The target is a cell division protein from Roseibacillus, possibly a single domain of it.

Target sequence: MPLITQTTRIKAPAKRVFDLSRSIELHLQSAGDTNERAIGEITTGLMTEGQELTWEGSHLRFRQSLTVKITEFHRPDSFTDEMVKGPFSHMKHVHRFEESDEKVTTMIDEFDYSTRGGLLGWFIENSYLTAHLRRFLAERNKVIKRVAESEEWREFLKDEPLED

Starting minibinder: SREEKIKIAIAILIAMYQMYVDLYKWYKKAKDDDDYDEEEEEEYKKDIKNFLNFFSFILKALIKLLQ

Predicted starting complex, target first:
Amino acid sequence: MPLITQTTRIKAPAKRVFDLSRSIELHLQSAGDTNERAIGEITTGLMTEGQELTWEGSHLRFRQSLTVKITEFHRPDSFTDEMVKGPFSHMKHVHRFEESDEKVTTMIDEFDYSTRGGLLGWFIENSYLTAHLRRFLAERNKVIKRVAESEEWREFLKDEPLED
Amino acid sequence: SREEKIKIAIAILIAMYQMYVDLYKWYKKAKDDDDYDEEEEEEYKKDIKNFLNFFSFILKALIKLLQ
């Protein structure tokens, strides 16, 4: 069962990194060549606990959709999204954020998935899909880091109250 | 039928080619990054090499199926 783990050091407060990580617009910007879009009732803003979102994008010339739900939400420490409907047998993505005294955040991603299809599924997971997903996640994290460490974050978090 | 087997084989090969192109695009994109290093280069090369070994295996299996 594939597990993808990534750690990204970001020179920004954890609350900023946390909120950027749940921004729908920033996710779409990081999706690159997949022509990703959010569909359904929730298509903009920041994802919050209990919300379901559907991402639709082109993968291997097919339009595929993935519906996820925010199942755990502990701002600014962690949140979790899990597949409700989509191409996987299961999918769970845990986001964790640890802030140092120097206002540097360590962002930790754990992406756990499996596919249907037995032996063929196992081959695809081990030869292609894990590598593809690892690269997709790495690109997402580079964009979050760039936006969080620059002034660009203000564009994505304009509507979010900065106070608890 | 043989014609149906040939069509399926072609579809599989096209899909595998698209997977290769996808992994290669990620590799090229990463090389253009200022933070790119030799360890990252080797990871990408391993992923592509692993895929090509799988592709070779599938190609051999398809050739036998069509005989």
């Amino acid at each position: 069962m594939p597990l993808i783990t990534q750690t990204t050091r970001i020179k920004a407060p954890a609350k900023r990194v946390f909120d950027l990580s749940r921004s729908i617009e920033l996710h779409l910007q990081s999706a690159g060549d997949t022509n990703e879009r959010a569909i359904g009732e929730i298509t903009t803003g920041l994802m919050t606990e209990g919300q379901e979102l559907t991402w639709e994008g082109s993968h291997l010339r097919f339009r595929q959709s993935l519906t996820v739900k925010i199942t755990e939400f502990h701002r600014p420490d962690s949140f979790t999204d899990e597949m409700v409907k989509g191409p996987f047998s299961h999918m769970k993505h845990v986001h964790r954020f640890e802030e140092s005294d120097e206002k540097v955040t360590t962002m930790i991603d754990e992406f756990d998935y499996s596919t249907r299809g037995g032996l063929l599924g196992w081959f695809i997971e081990n030869s292609y899909l894990t590598a593809h997903l690892r690269r997709f996640l790495a690109e997402r994290n580079k964009v979050i880091k760039r936006v969080a460490e620059s002034e660009e974050w203000r564009e994505f978090l304009k509507d979010e109250p900065l106070e608890d | 039928s043989r014609e149906e087997k040939i069509k399926i084989a072609i579809a599989i090969l096209i899909a595998m080619y698209q997977m290769y192109v996808d992994l290669y695009k990620w590799y090229k994109k990463a090389k253009d990054d200022d933070d790119y290093d030799e360890e990252e280069e080797e990871e990408y090369k391993k992923d592509i090499k692993n895929f090509l070994n799988f592709f070779s295996f599938i190609l051999k299996a398809l050739i036998k199926l069509l005989q």

All structures and binding outcomes here were predicted from models of the complex, not measured.

The first candidate changed tryptophan 26 to leucine and tyrosine 44 to tryptophan. In the binder's first helix, Trp26 had rested against the target's Arg135, Phe136 and Glu139, while Tyr44 met Arg135 from the second helix. The candidate ranked lower than the starting design and could not be placed reliably on the target. Disturbing both aromatic neighbors of that arginine may have been responsible.

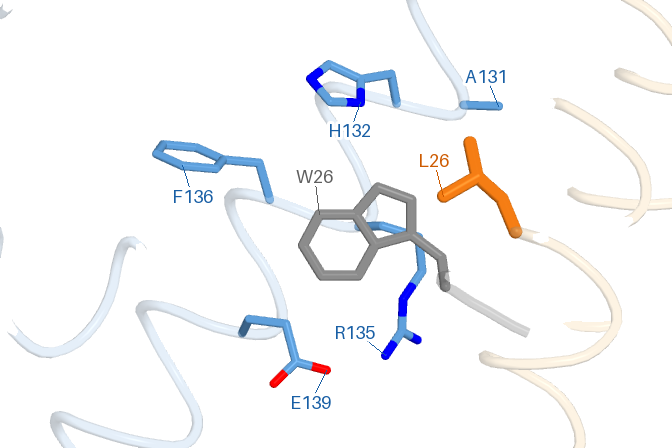
Tryptophan 26 to leucine near target Arg135, Phe136 and Glu139, with the old side chain gray, the new one orange and target residues blue. Dashes in these pictures mark polar contacts in a single prediction; the text counts only contacts that most of the models share.

Next came glutamate 40 to glutamine and tyrosine 44 to arginine, both in the second helix. Glu40 had grazed the target's Lys142, and Tyr44 had lain against its Arg135. Predicted affinity was lower, with no dependable binding arrangement. Removing an acid and adding a base plausibly suited this positively charged patch poorly.

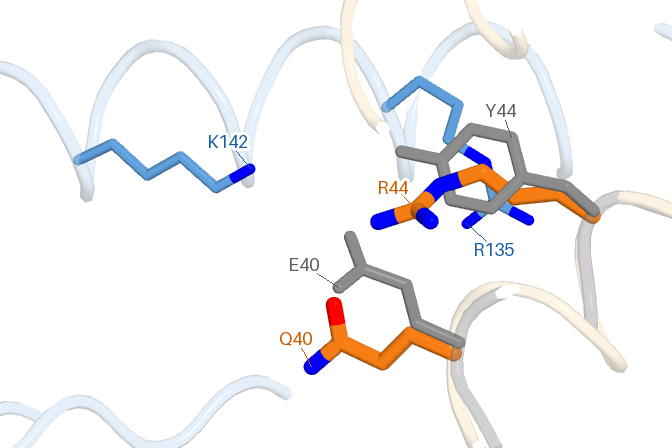
Tyrosine 44 to arginine and glutamate 40 to glutamine, overlaid on the earlier pose beside target Arg135 and Lys142.

The third candidate took isoleucine 12 to phenylalanine and valine 21 to leucine, at first-helix positions with no consistent target contact. It ranked higher and became the incumbent. Phe12 reached the target's Leu120, whereas Leu21 still made no lasting contact. The binder's loop also engaged, hydrogen bonding to target Lys142 through the Asp35 backbone and to Glu139 through Tyr36, although Leu23 and Trp26 lost some packing. The larger ring probably extended hydrophobic coverage, but it was never tested alone.

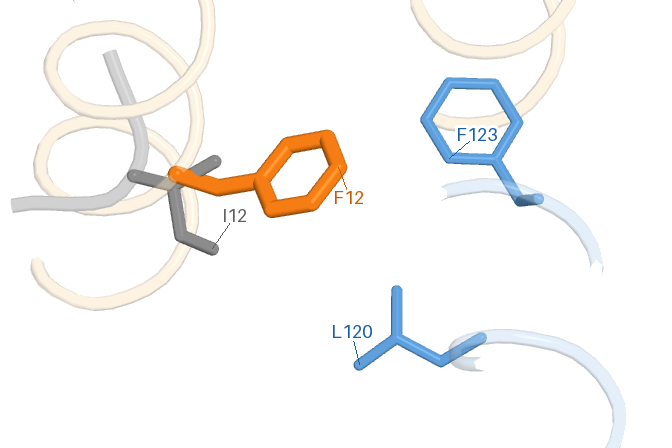
Isoleucine 12 to phenylalanine, with target Leu120 and Phe123.

Three first-helix edits followed: methionine 16 to lysine, glutamine 18 to leucine and lysine 25 to arginine. The old residues had touched the target's Phe123, Arg61 and Asp33 respectively, the last through a salt bridge. Predicted affinity was far lower than the incumbent's, and the model found no convincing complex. A charge beside the hydrophobic Phe123 was a plausible cause.

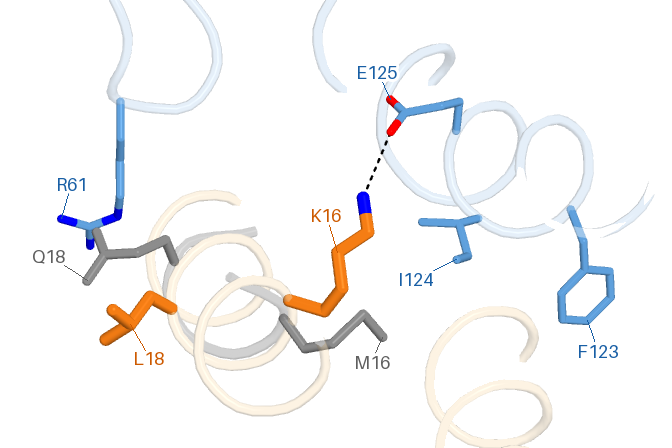
Glutamine 18 to leucine and methionine 16 to lysine, near target Arg61, Phe123 and Ile124.

The fifth candidate paired tryptophan 26 to glutamate with aspartate 47 to glutamate. Trp26 had covered the target's Arg135 and Glu139, and Asp47, in the second helix, had touched Ala131 and formed a salt bridge with Arg135. This pair ranked far lower, leaving the placement uncertain. Glu26 would have removed a broad packing surface and brought a like charge toward target Glu139.

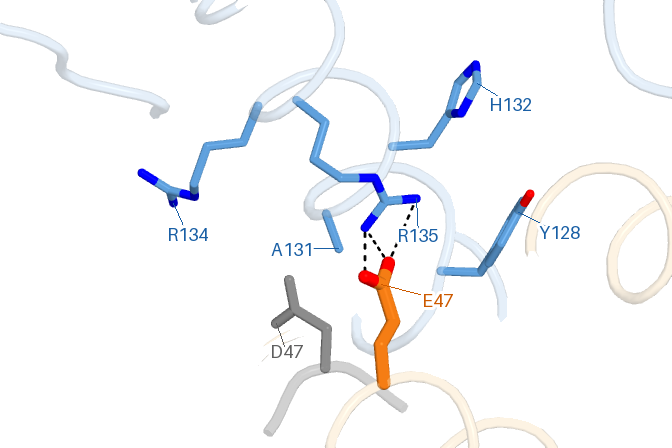
Aspartate 47 to glutamate, near target Ala131, Arg134 and Arg135.

Leucine 23 to phenylalanine, lysine 29 to phenylalanine and glutamate 43 to tyrosine were then combined. Leu23 had sat against the target's Tyr128, Lys29 had paired with its Glu139, and Glu43 had brushed its Arg134 and Arg135. The result was far lower predicted affinity and no trustworthy pose. Crowding at position 23 or the loss of complementary charges could have explained it.

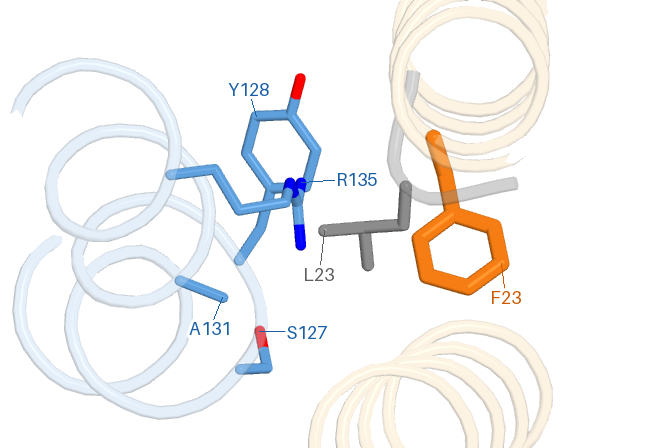
Leucine 23 to phenylalanine, near target Tyr128 and Ala131.

The seventh candidate changed tyrosine 36 to valine and phenylalanine 51 to valine. From the loop, Tyr36 had hydrogen bonded to target Glu139 and leaned on Lys142; from the second helix, Phe51 had contacted target Ser127 and Tyr128. It ranked far below the incumbent, without a well-defined complex. Valine probably lacked the reach of either ring, and it had no hydroxyl to offer.

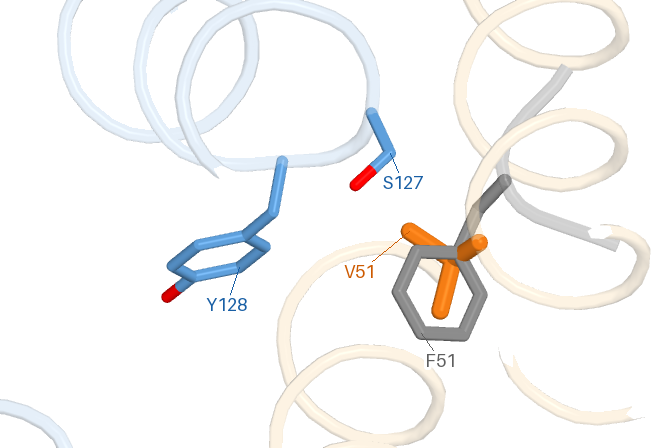
Phenylalanine 51 to valine, with target Ser127 and Tyr128.

Another candidate joined methionine 19 to isoleucine with aspartate 47 to methionine. Met19 had bridged the target's Leu60 and Tyr128 from the first helix, and Asp47 had met its Ala131 and Arg135. Predicted affinity came out far lower, and no reliable pose emerged. Branched isoleucine may have fitted worse than flexible methionine, or position 47 may have needed a short polar residue.

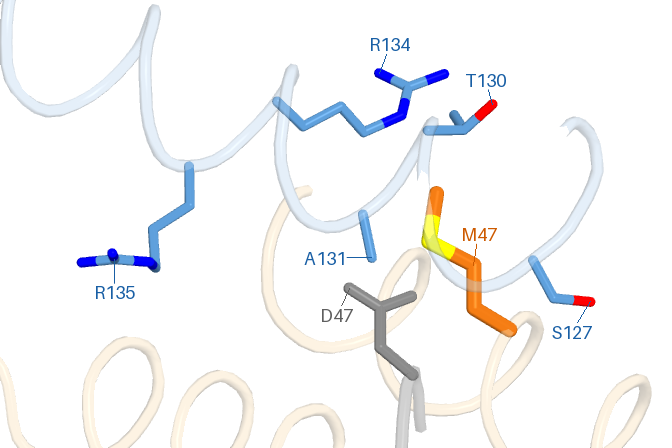
Aspartate 47 to methionine, near target Ala131, Arg134 and Arg135.

The ninth candidate carried alanine 15 to isoleucine, methionine 16 to alanine and phenylalanine 54 to lysine. Ala15 had made no stable contact, Met16 had touched target Phe123, and Phe54, in the second helix, had lain against target Trp122, Phe123, Asn126 and Ser127. It ranked far higher, and all three edits were carried forward.

Lys54 kept the same partners, presumably through its long hydrocarbon stem, while neither Ile15 nor Ala16 held a contact. The binder's Phe51 and Phe55 now met target Phe123, and Phe57 met Trp122. Phe51 left target Tyr128, the Lys29 salt bridge disappeared, and Tyr44 lost a backbone hydrogen bond to Arg135. Trimming bulk may have let the second helix settle against the target's rings, though no single edit could be credited.

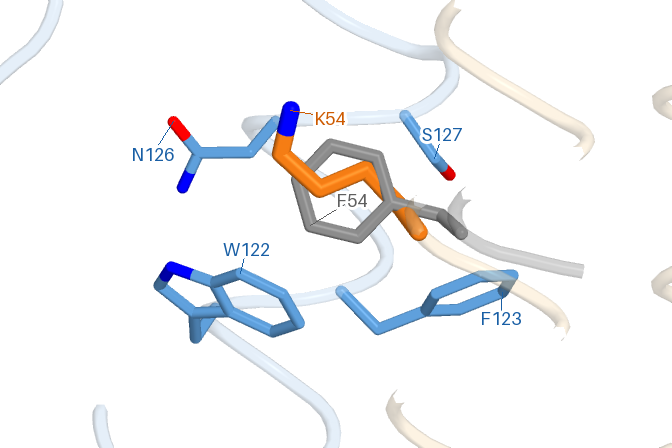
Phenylalanine 54 to lysine, with target Trp122, Phe123, Asn126 and Ser127.

Glutamine 18 to leucine returned, now with aspartate 47 to asparagine. Gln18 had touched target Arg61, and Asp47 had retained its contact with Ala131 and its salt bridge to Arg135. Predicted affinity was higher, making this the new incumbent. Leu18 lay against target Leu60, a likely hydrophobic gain, which suggested that the fourth candidate had suffered from its other edits. Asn47 kept only Ala131, Glu43 lost a salt bridge to target Arg134, and Trp26 gained contact with target Asp33. Charge at position 47 appeared dispensable.

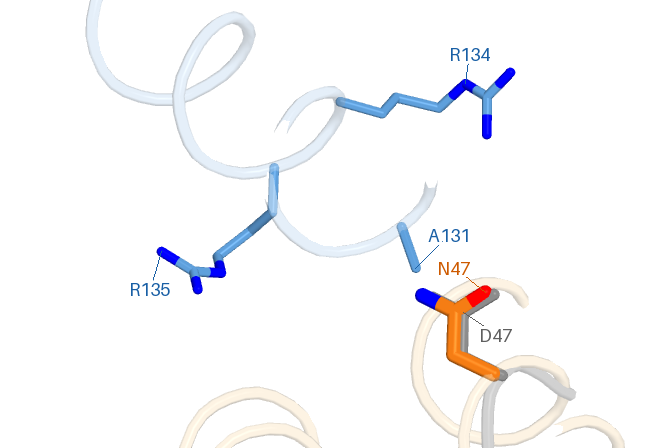
Aspartate 47 to asparagine, with target Ala131, Arg134 and Arg135.

The eleventh candidate changed leucine 23 to histidine, phenylalanine 51 to lysine and phenylalanine 55 to valine. Leu23 had contacted target Tyr128, both phenylalanines had contacted Phe123, and Phe51 had also met Ser127. The rank was far lower, with the binder's position unresolved. Together the edits probably stripped too much hydrophobic surface from the middle of the interface.

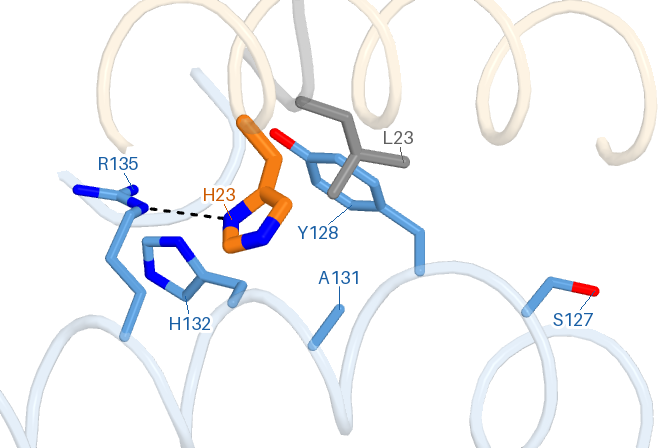
Leucine 23 to histidine, near target Tyr128 and Ala131.

Tryptophan 26 to glutamine was next tried with tyrosine 36 to serine. Trp26 had spanned target Asp33, Arg135 and Glu139, and Tyr36 had engaged Glu139 and Lys142. This gave far lower predicted affinity. Gln26 kept only Arg135, Ser36 fell out of contact, and the Asp35 backbone let go of target Lys142. A new salt bridge from Lys29 to target Asp33 apparently could not replace the rings' packing.

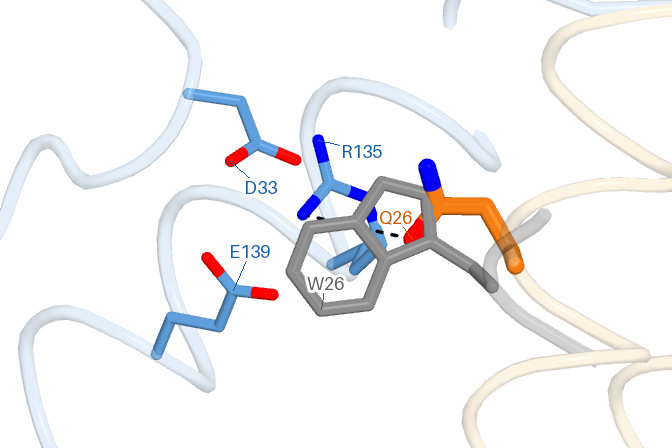
Tryptophan 26 to glutamine, with target Asp33, Arg135 and Glu139.

The thirteenth candidate combined leucine 23 to glutamine, glutamate 40 to aspartate and phenylalanine 57 to valine. Leu23 had met target Tyr128, Glu40 had formed a salt bridge with Lys142, and Phe57 had rested on Trp122. It ranked far lower. Gln23 and Val57 kept their partners, but Asp40 did not, and the loop's hydrogen bonds to target Glu139 and Lys142 vanished despite gains elsewhere. The shorter acid may have loosened that end, while the other edits offered less hydrophobic surface.

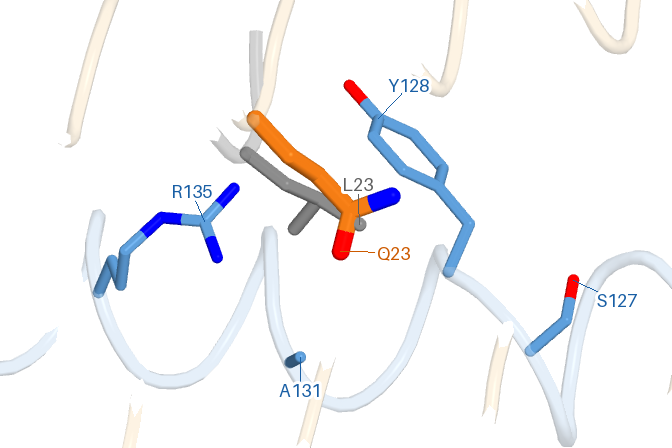
Leucine 23 to glutamine, near target Tyr128 and Ala131.

Tryptophan 26 to glutamine and tyrosine 36 to serine were repeated, adding asparagine 47 to aspartate. The rings had covered the area around target Glu139, and Asn47 had touched Ala131. Against the incumbent, predicted affinity was far lower. Asp47 regained its salt bridge to target Arg135, but neither Gln26 nor Ser36 held a contact, and Asp22 lost its hydrogen bond to target His132. Restoring the charge did not seem to compensate for the missing rings.

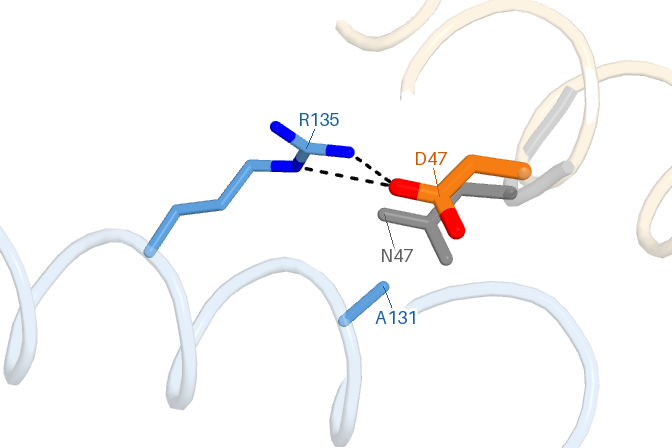
Asparagine 47 to aspartate, with target Ala131 and Arg135.

The fifteenth candidate made the edits aspartate 22 to glutamate and phenylalanine 51 to glutamine. In the first helix, Asp22 had hydrogen bonded to target Tyr128 and His132, while Phe51 had lain against Phe123 and Ser127. It ranked far lower and yielded no credible pose. A longer acid may have misaligned the hydrogen bonds, and glutamine was probably a poor partner for target Phe123.

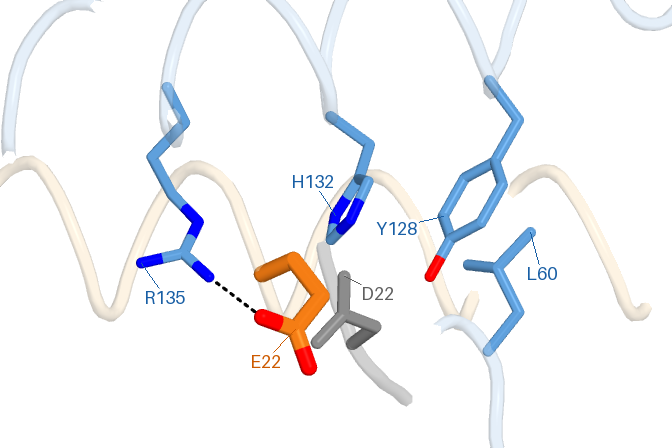
Aspartate 22 to glutamate, near target Tyr128 and His132.

Aspartate 22 to glutamine was then paired with tyrosine 44 to tryptophan. Asp22 had bonded to target Tyr128 and His132, and Tyr44 had rested on Arg135. Predicted affinity was far lower. The binder shifted, neither new residue held a contact, and Phe12, Met19 and Trp26 left target Leu120, Leu60 and Asp33 respectively. Losing the short acid's anchoring or enlarging the ring could have displaced it.

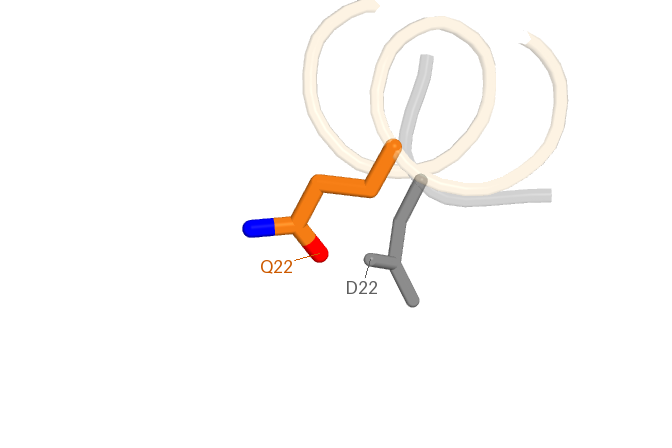
Aspartate 22 to glutamine, with the old binder overlaid on the new pose and no target residue near enough to draw.

The best design was the tenth candidate, which ranked far higher than the start and had a confidently predicted interface. It accumulated Phe12, Ile15, Ala16, Leu18, Leu21, Asn47 and Lys54.

Final sequence: SREEKIKIAIAFLIIAYLMYLDLYKWYKKAKDDDDYDEEEEEEYKKNIKNFLNKFSFILKALIKLLQ

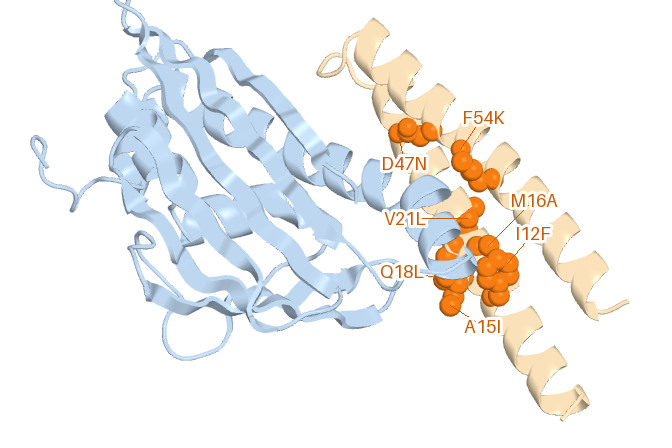
The whole final complex, with the target pale blue, the binder pale orange and side chains changed from the start as orange spheres.

The predictions favored broad hydrophobic coverage of the target's Leu60, Leu120, Trp122, Phe123 and Tyr128. On the binder, that meant aromatic residues at 12, 51, 55 and 57 and aliphatic ones at 18, 19 and 23, with a small residue at 16 and lysine at 54 fitting alongside. They also favored a short acid at 22 for target Tyr128 and His132, and Trp26, Tyr36 and Tyr44 against the long charged side chains of target Arg135, Glu139 and Lys142. Salt bridges from Lys25 to target Asp33 and from Glu40 to target Lys142 completed that end, while position 47 did best with a short polar residue and needed no charge.

The predictions argued against replacing the rings at 26, 36 and 51 with smaller or polar residues, lengthening 22, putting a charge at 16, or exchanging Leu23 or Tyr44. Because every candidate combined edits, these preferences were better supported as a pattern than at any single position.